Scientist: The surface this binder covers is a strand of the target with a helix and loop beside it. The target is oxidized purine nucleoside triphosphate hydrolase, and the design is a 71-residue minibinder.

Target sequence: MKISTLCFLLKEKEILLAMKKRGFGQGKWNGYGGKVENEEIKQGATREVREEIGVIIEKEKLQEAAVINFYMADNHFFECHVFLVQEWSGTPVETDEMKPQWFALDQVPFHDMWPADQMWIPIVLSGKKIKATVQFDETGTVIQKFKWEKWE

Starting binder: GKQLTKKELKRVKEYILKLKDTDSDKVAFVDEKGDQYIIDFNTKIVTKIPKKGIIKYSFEAVGNEVTVKLL

Predicted starting complex, target first:
């Protein structure tokens, strides 16, 4: 099973998103994160944020908000662990990989994000902790199933 | 305008009819212009996300008949 992390940095009524500058997902806004290998999930989450925008997050400040399982047709592709973060050290900086930018919570740029994000991000931002499934079709262009439930 | 074209409406109706009786909460697709569509089966709302803005429609499905209305 492949595991990834995704962090969203929040202050009062804004969310810090990243414009991916190169590689997979180039041209889309998203949270901060990546693949987890041979390390604790929260350790991977904080490492990715530090690498991508230079921000230091203590693992204890990661608020688990969702676990999302992605499928391509019937094939499980990866499991994403989503964290909300309200406390960190340092100032976000643009890197070769990412351009950080603050958005008002009611102005999240869903058009320039992965289609699945507008399905689950509003649920998480409403304060719910969830488990979700996203199933793409064989082409990867259609989300043919999205299902979620509260994560007690 | 904000009304769905015949082509857009046909595609939206097809997804509604195909998936209304499944356990899916939502379906999404992107058309050839890059416009995103989300169909929410719990709220009965279709959300169209063009380059700028968001346009919402309500829908009702009775048998094989689907009605979609601009909100």
């Amino acid at each position: 099973m492949k595991i990834s992390t995704l962090c969203f940095l929040l202050k009062e009524k804004e969310i810090l998103l990243a414009m991916k500058k190169r590689g997979f997902g180039q041209g889309k806004w998203n949270g901060y994160g990546g693949k987890v290998e041979n390390e604790e999930i929260k350790q991977g989450a904080t490492r990715e944020v530090r690498e991508e925008i230079g921000v230091i997050i203590e693992k204890e400040k990661l608020q688990e908000a969702a676990v999302i399982n992605f499928y391509m047709a019937d094939n499980h592709f990866f499991e994403c662990h989503v964290f909300l973060v309200q406390e960190w050290s340092g100032t976000p900086v643009e890197t070769d990989e990412m351009k950080p930018q603050w958005f008002a919570l009611d102005q999240v740029p869903f058009h320039d994000m992965w289609p699945a994000d507008q399905m689950w991000i509003p649920i998480v931002l409403s304060g719910k902790k969830i488990k979700a499934t996203v199933q793409f079709d064989e082409t990867g262009t259609v989300i043919q199933k999205f299902k979620w439930e509260k994560w007690e | 305008g904000k009304q769905l074209t015949k082509k857009e409406l046909k595609r939206v109706k097809e997804y509604i009819l195909k998936l209304k009786d499944t356990d899916s909460d939502k379906v999404a697709f992107v058309d050839e212009k890059g416009d995103q569509y989300i169909i929410d089966f719990n709220t009965k709302i279709v959300t169209k996300i063009p380059k700028k803005g968001i346009i919402k429609y309500s829908f009702e499905a009775v048998g094989n008949e689907v009605t979609v209305k601009l909100l």

How do they meet?

Colleague: Every structure and binding outcome here comes from a computer prediction, not a measurement. The binder's first strand pairs with the target's strand through backbone hydrogen bonds to I143 and F146. Its second and third strands reach the target's loop at H111 and helix at Q118 and M119. Each round alters the best design so far, the template.

Scientist: What does Q36→Y do, in the binder's second strand?

Colleague: Predicted affinity falls. Glutamine hydrogen-bonds to target Q118 and the backbone of F110 and H111. With tyrosine there is no reliable placement of the binder, so I can only infer that the long aromatic group fits this polar spot poorly.

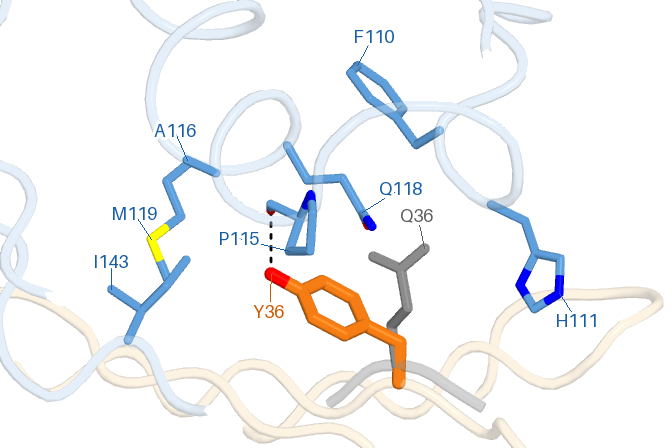
Q36→Y, with the old side chain gray, the new one orange, and target residues including F110, H111 and Q118 blue. Only one of the repeated predictions is pictured each time, with dashes for its possible hydrogen bonds; some don't hold up in repeat predictions, and the text doesn't count them.

Scientist: And K26→M, in the first strand?

Colleague: That is superior by the score and becomes the template. Methionine gives up lysine's hydrogen bond to the backbone of target M119, but still rests against M119 and F146 and keeps the backbone pairing. An uncharged, flexible chain probably suits those hydrophobic neighbours better.

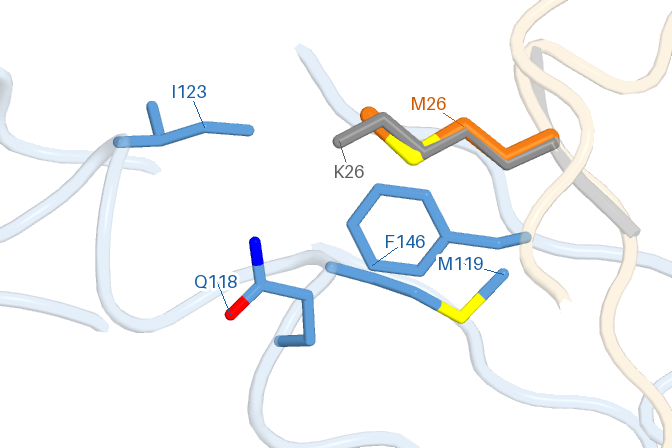
K26→M beside target M119, I123 and F146.

Scientist: What about S24→I, in the loop before that strand, together with D35→L in the second strand?

Colleague: The pair is less likely to bind, by the model. Serine lies against target K145 and hydrogen-bonds to the F146 backbone, while aspartate only grazes target H111. Isoleucine lacks serine's hydroxyl, but the new arrangement is uncertain and neither swap can be blamed alone.

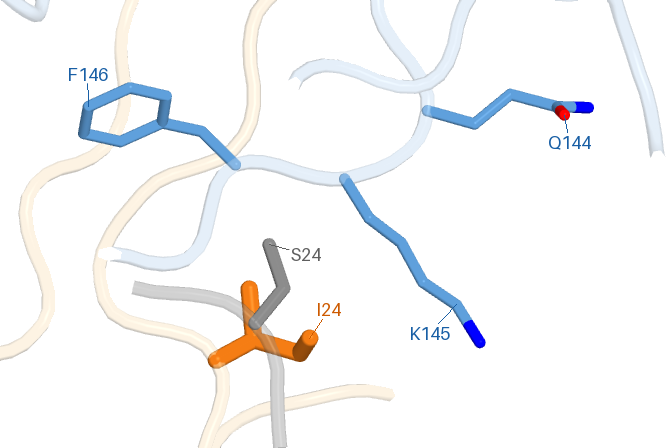
S24→I near target Q144, K145 and F146.

Scientist: How does the loop swap D23→E fare alongside M26→Y?

Colleague: Predicted affinity falls sharply. In the template, D23 forms a salt bridge with target K145 and a backbone hydrogen bond to K147, while M26 nestles against target M119 and F146. The variant has no trustworthy pose. The longer acid, the rigid ring or both could be responsible.

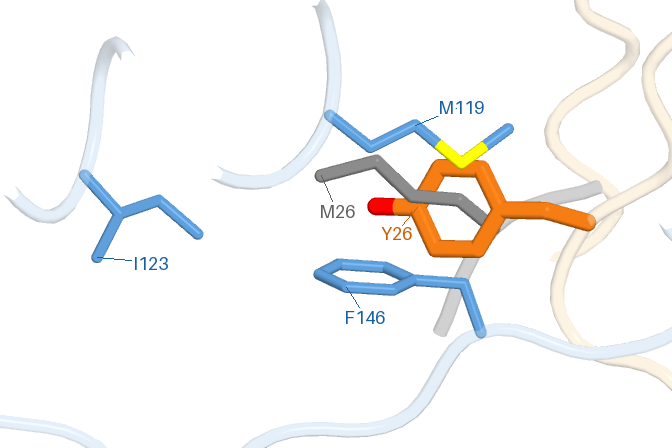
M26→Y with target M119, I123 and F146.

Scientist: Suppose a round combines V27→T in the first strand with Q36→H.

Colleague: By the model, binding is more likely, and both swaps carry forward. Threonine trades packing on target Q144 for a hydrogen bond to the I143 backbone. Histidine loses the bond to target F110, keeps the one to H111, bonds to Q118, and lies against H111, P115 and Q118. Binder K51 loses its salt bridge with target D112. This round alone cannot divide the credit.

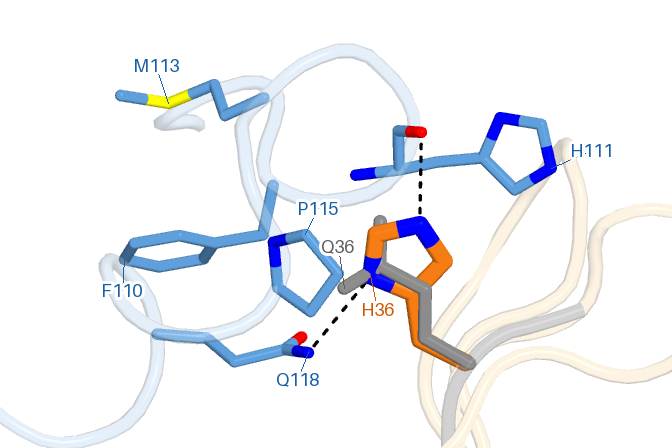
Q36→H among target H111, P115 and Q118.

Scientist: What if T27→V puts the valine back?

Colleague: Predicted affinity rises, giving a new template. Contact with target Q144 replaces threonine's hydrogen bond, and target M119 now meets binder A28 instead of I38. This design differs from the earlier K26→M template only by Q36→H, so histidine earns credit, perhaps because its compact ring offers both packing and hydrogen bonding.

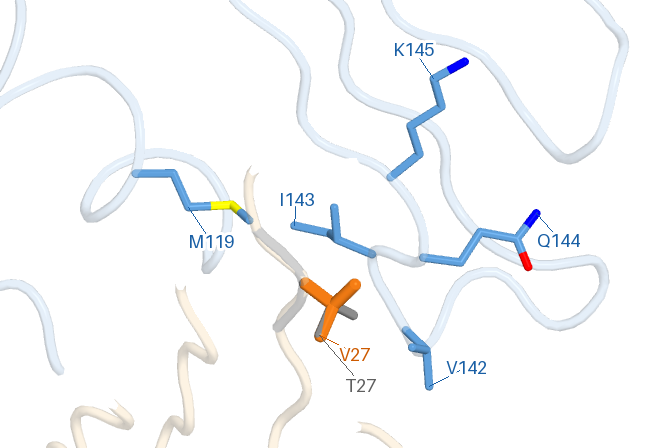
T27→V beside target I143 and Q144.

Scientist: What comes of G34→Y, in the second strand?

Colleague: The score is essentially unchanged, and glycine stays. Either residue hydrogen-bonds to target H111 through its own backbone, which may be why the side chain matters little. Binder A28 loses touch with target M119 at no evident cost.

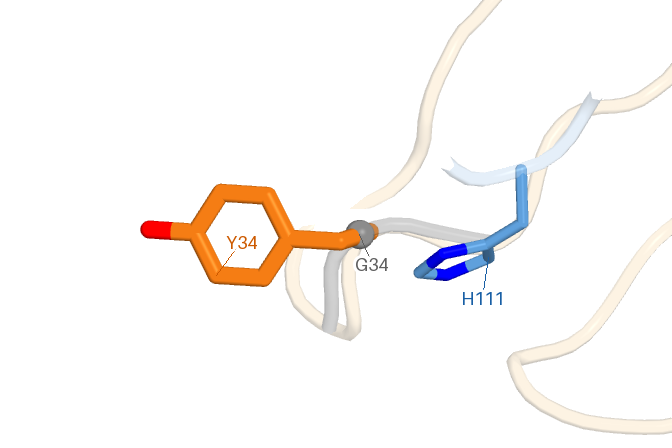
G34→Y next to target H111.

Scientist: And D25→W, at the start of the first strand?

Colleague: It is far inferior by the score. Aspartate pairs with the backbone of target F146, lies along F146, K147 and W148, forms a salt bridge with K147 and hydrogen-bonds to the W148 backbone. Tryptophan leaves the binder without a dependable pose, plausibly because a bulky neutral ring cannot replace that polar network.

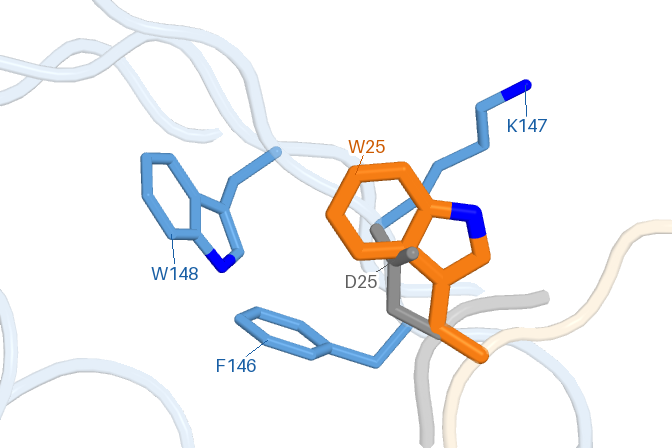
D25→W with target F146, K147 and W148.

Scientist: How about P50→S, in the loop after the third strand?

Colleague: Predicted affinity holds about level, so the template keeps proline. Both residues merely brush target H111, suggesting a peripheral position. Binder I49 gains contact with target F110 without clear benefit.

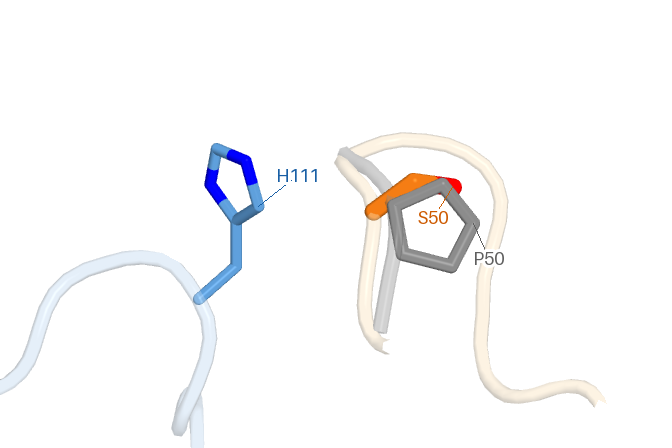
P50→S near target H111.

Scientist: What happens with S24→Q?

Colleague: The model makes binding less likely. Glutamine leans on target Q144, giving up serine's contacts with K145 and the F146 backbone. Binder D23 loses its links to target K145 and K147, and binder Y15 leaves target V142. Binder M26 and D35 gain contacts, apparently too little to compensate. The short serine may hold this loop in position.

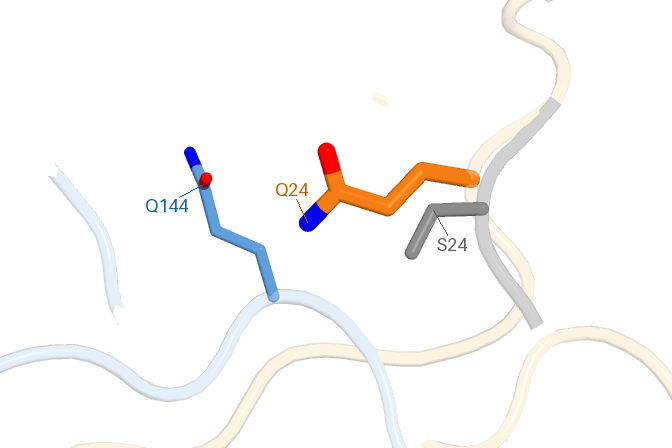
S24→Q beside target Q144, with the old binder laid onto the new pose.

Scientist: And M26→L?

Colleague: Predicted affinity falls a long way. Leucine still touches target M119 and F146, but its backbone no longer pairs with F146. Binder S24 shifts its hydrogen bond from target F146 to Q144, and binder D23 loses its bond to target K147. Hydrophobicity alone seems insufficient: a branched chain may disturb the strand pairing that unbranched methionine and lysine allow.

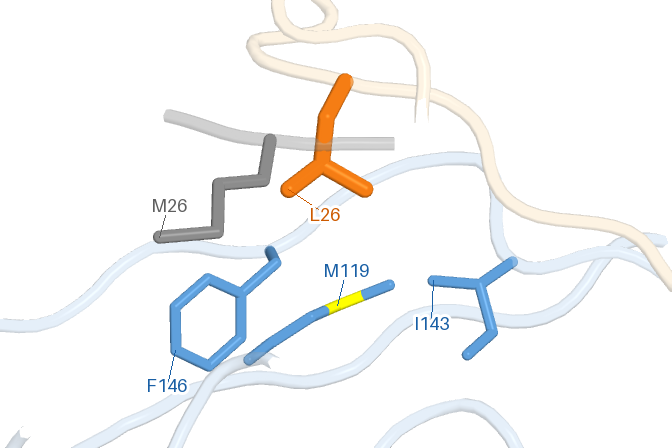
M26→L among target M119, I143 and F146.

Scientist: Where does H36→E leave the design?

Colleague: Much less likely to bind, by the model. Histidine's ring sits against target H111, P115 and Q118, whereas the glutamate variant cannot be placed with confidence. Losing the ring and bringing a negative charge near backbone carbonyls, with no side-chain hydrogen to donate, may explain it.

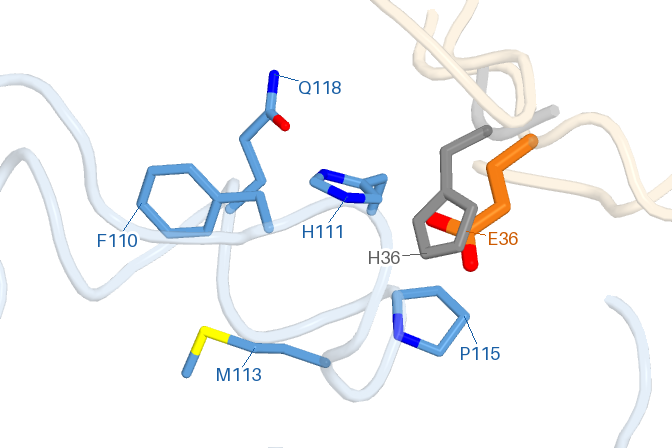
H36→E facing target H111, P115 and Q118.

Scientist: What does A28→V do, in the first strand?

Colleague: By the score, it is greatly inferior. Valine keeps alanine's contacts with target M119 and I143, including the backbone pairing. Farther off, binder D25 loses its hold on target W148, and binder I49 parts from target H111. I infer that the extra bulk nudges the binder out of position.

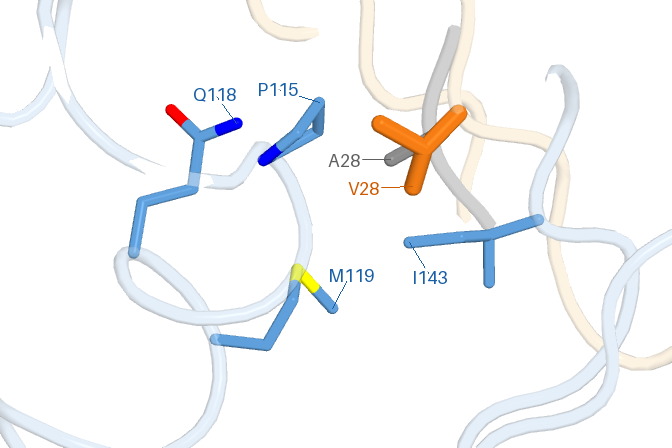
A28→V near target P115, M119 and I143.

Scientist: And D35→F, in the second strand?

Colleague: Predicted affinity falls, so aspartate stays. Either side chain makes only glancing contact with target H111, and binder I38 gains packing against target M119. The contacts don't explain this result.

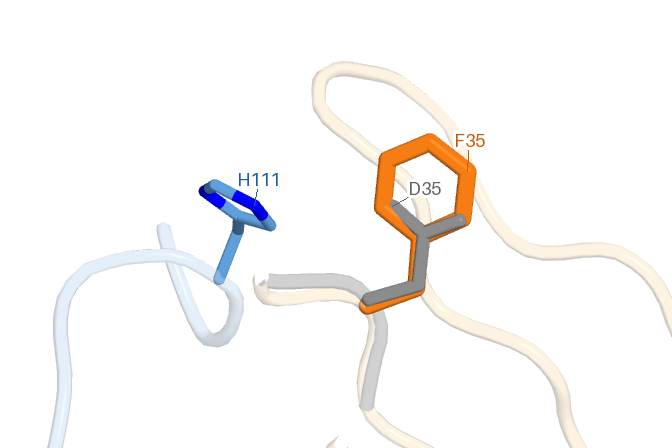
D35→F beside target H111.

Scientist: How does A28→G fare?

Colleague: Predicted affinity rises sharply, and this becomes the template. Glycine gives up alanine's packing against target M119 and I143 but keeps the backbone bond to I143. Binder V30 now pairs with the backbone of target T141, and binder I38 reaches M119. Removing the methyl group probably lets the strands pair over a longer stretch.

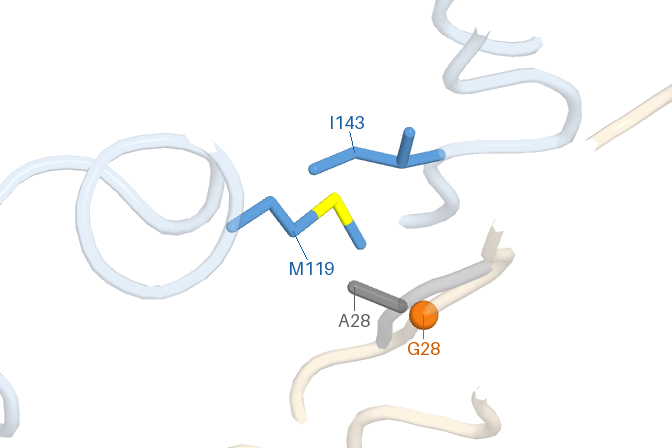
A28→G with target M119 and I143.

Scientist: What about G28→Y?

Colleague: That is far inferior by the score. Tyrosine keeps the backbone bond and adds packing against target P115, M119 and I143. However, binder F29 loses target V142, binder V30 loses target P115, and binder D23 loses its bond to target K147. As with valine, bulk here seems to cost contacts elsewhere.

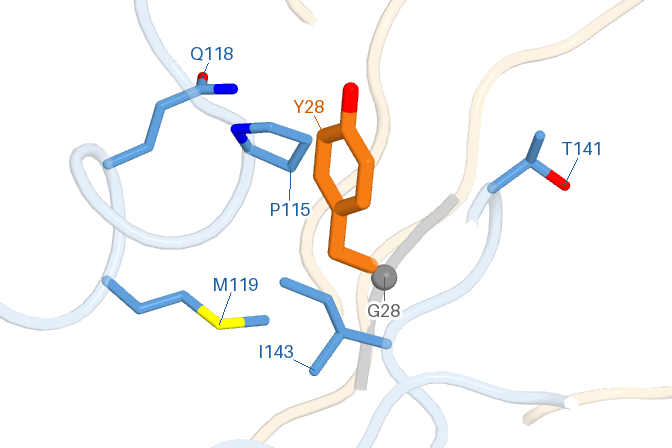
G28→Y among target P115, M119 and I143.

Scientist: Which design comes out best overall?

Colleague: The one carrying K26→M, A28→G and Q36→H. It is far superior to the start by the score, and its interface is predicted with confidence.

Final binder: GKQLTKKELKRVKEYILKLKDTDSDMVGFVDEKGDHYIIDFNTKIVTKIPKKGIIKYSFEAVGNEVTVKLL

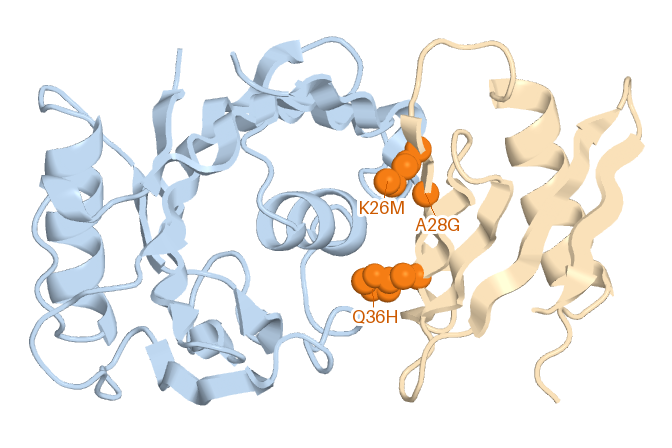
The final complex, with the target pale blue, the binder pale orange and side chains that differ from the start as orange spheres.

Scientist: So what does this target want from a binder?

Colleague: The predictions favor a binder strand paired with the target's backbone at T141, I143 and F146. On the binder, that means glycine at 28, where larger residues fare worse, and flexible, hydrophobic methionine at 26 against target M119 and F146. Valine is preferred to threonine at binder position 27. Short polar residues, the binder's D23, S24 and D25, meet target K145 through W148, with the acids complementing its lysines. At binder position 36, histidine suits the target's H111 loop better than glutamine, while binder I38 and I49 cover the neighbouring helix.

The predictions disfavor leucine at binder position 26, glutamine at 24, tryptophan at 25, phenylalanine at 35, and tyrosine or glutamate at 36, while the swaps at 34 and 50 make little difference. Above all, they favor side chains that leave room for the backbones to pair, even when a larger one would touch more of the target.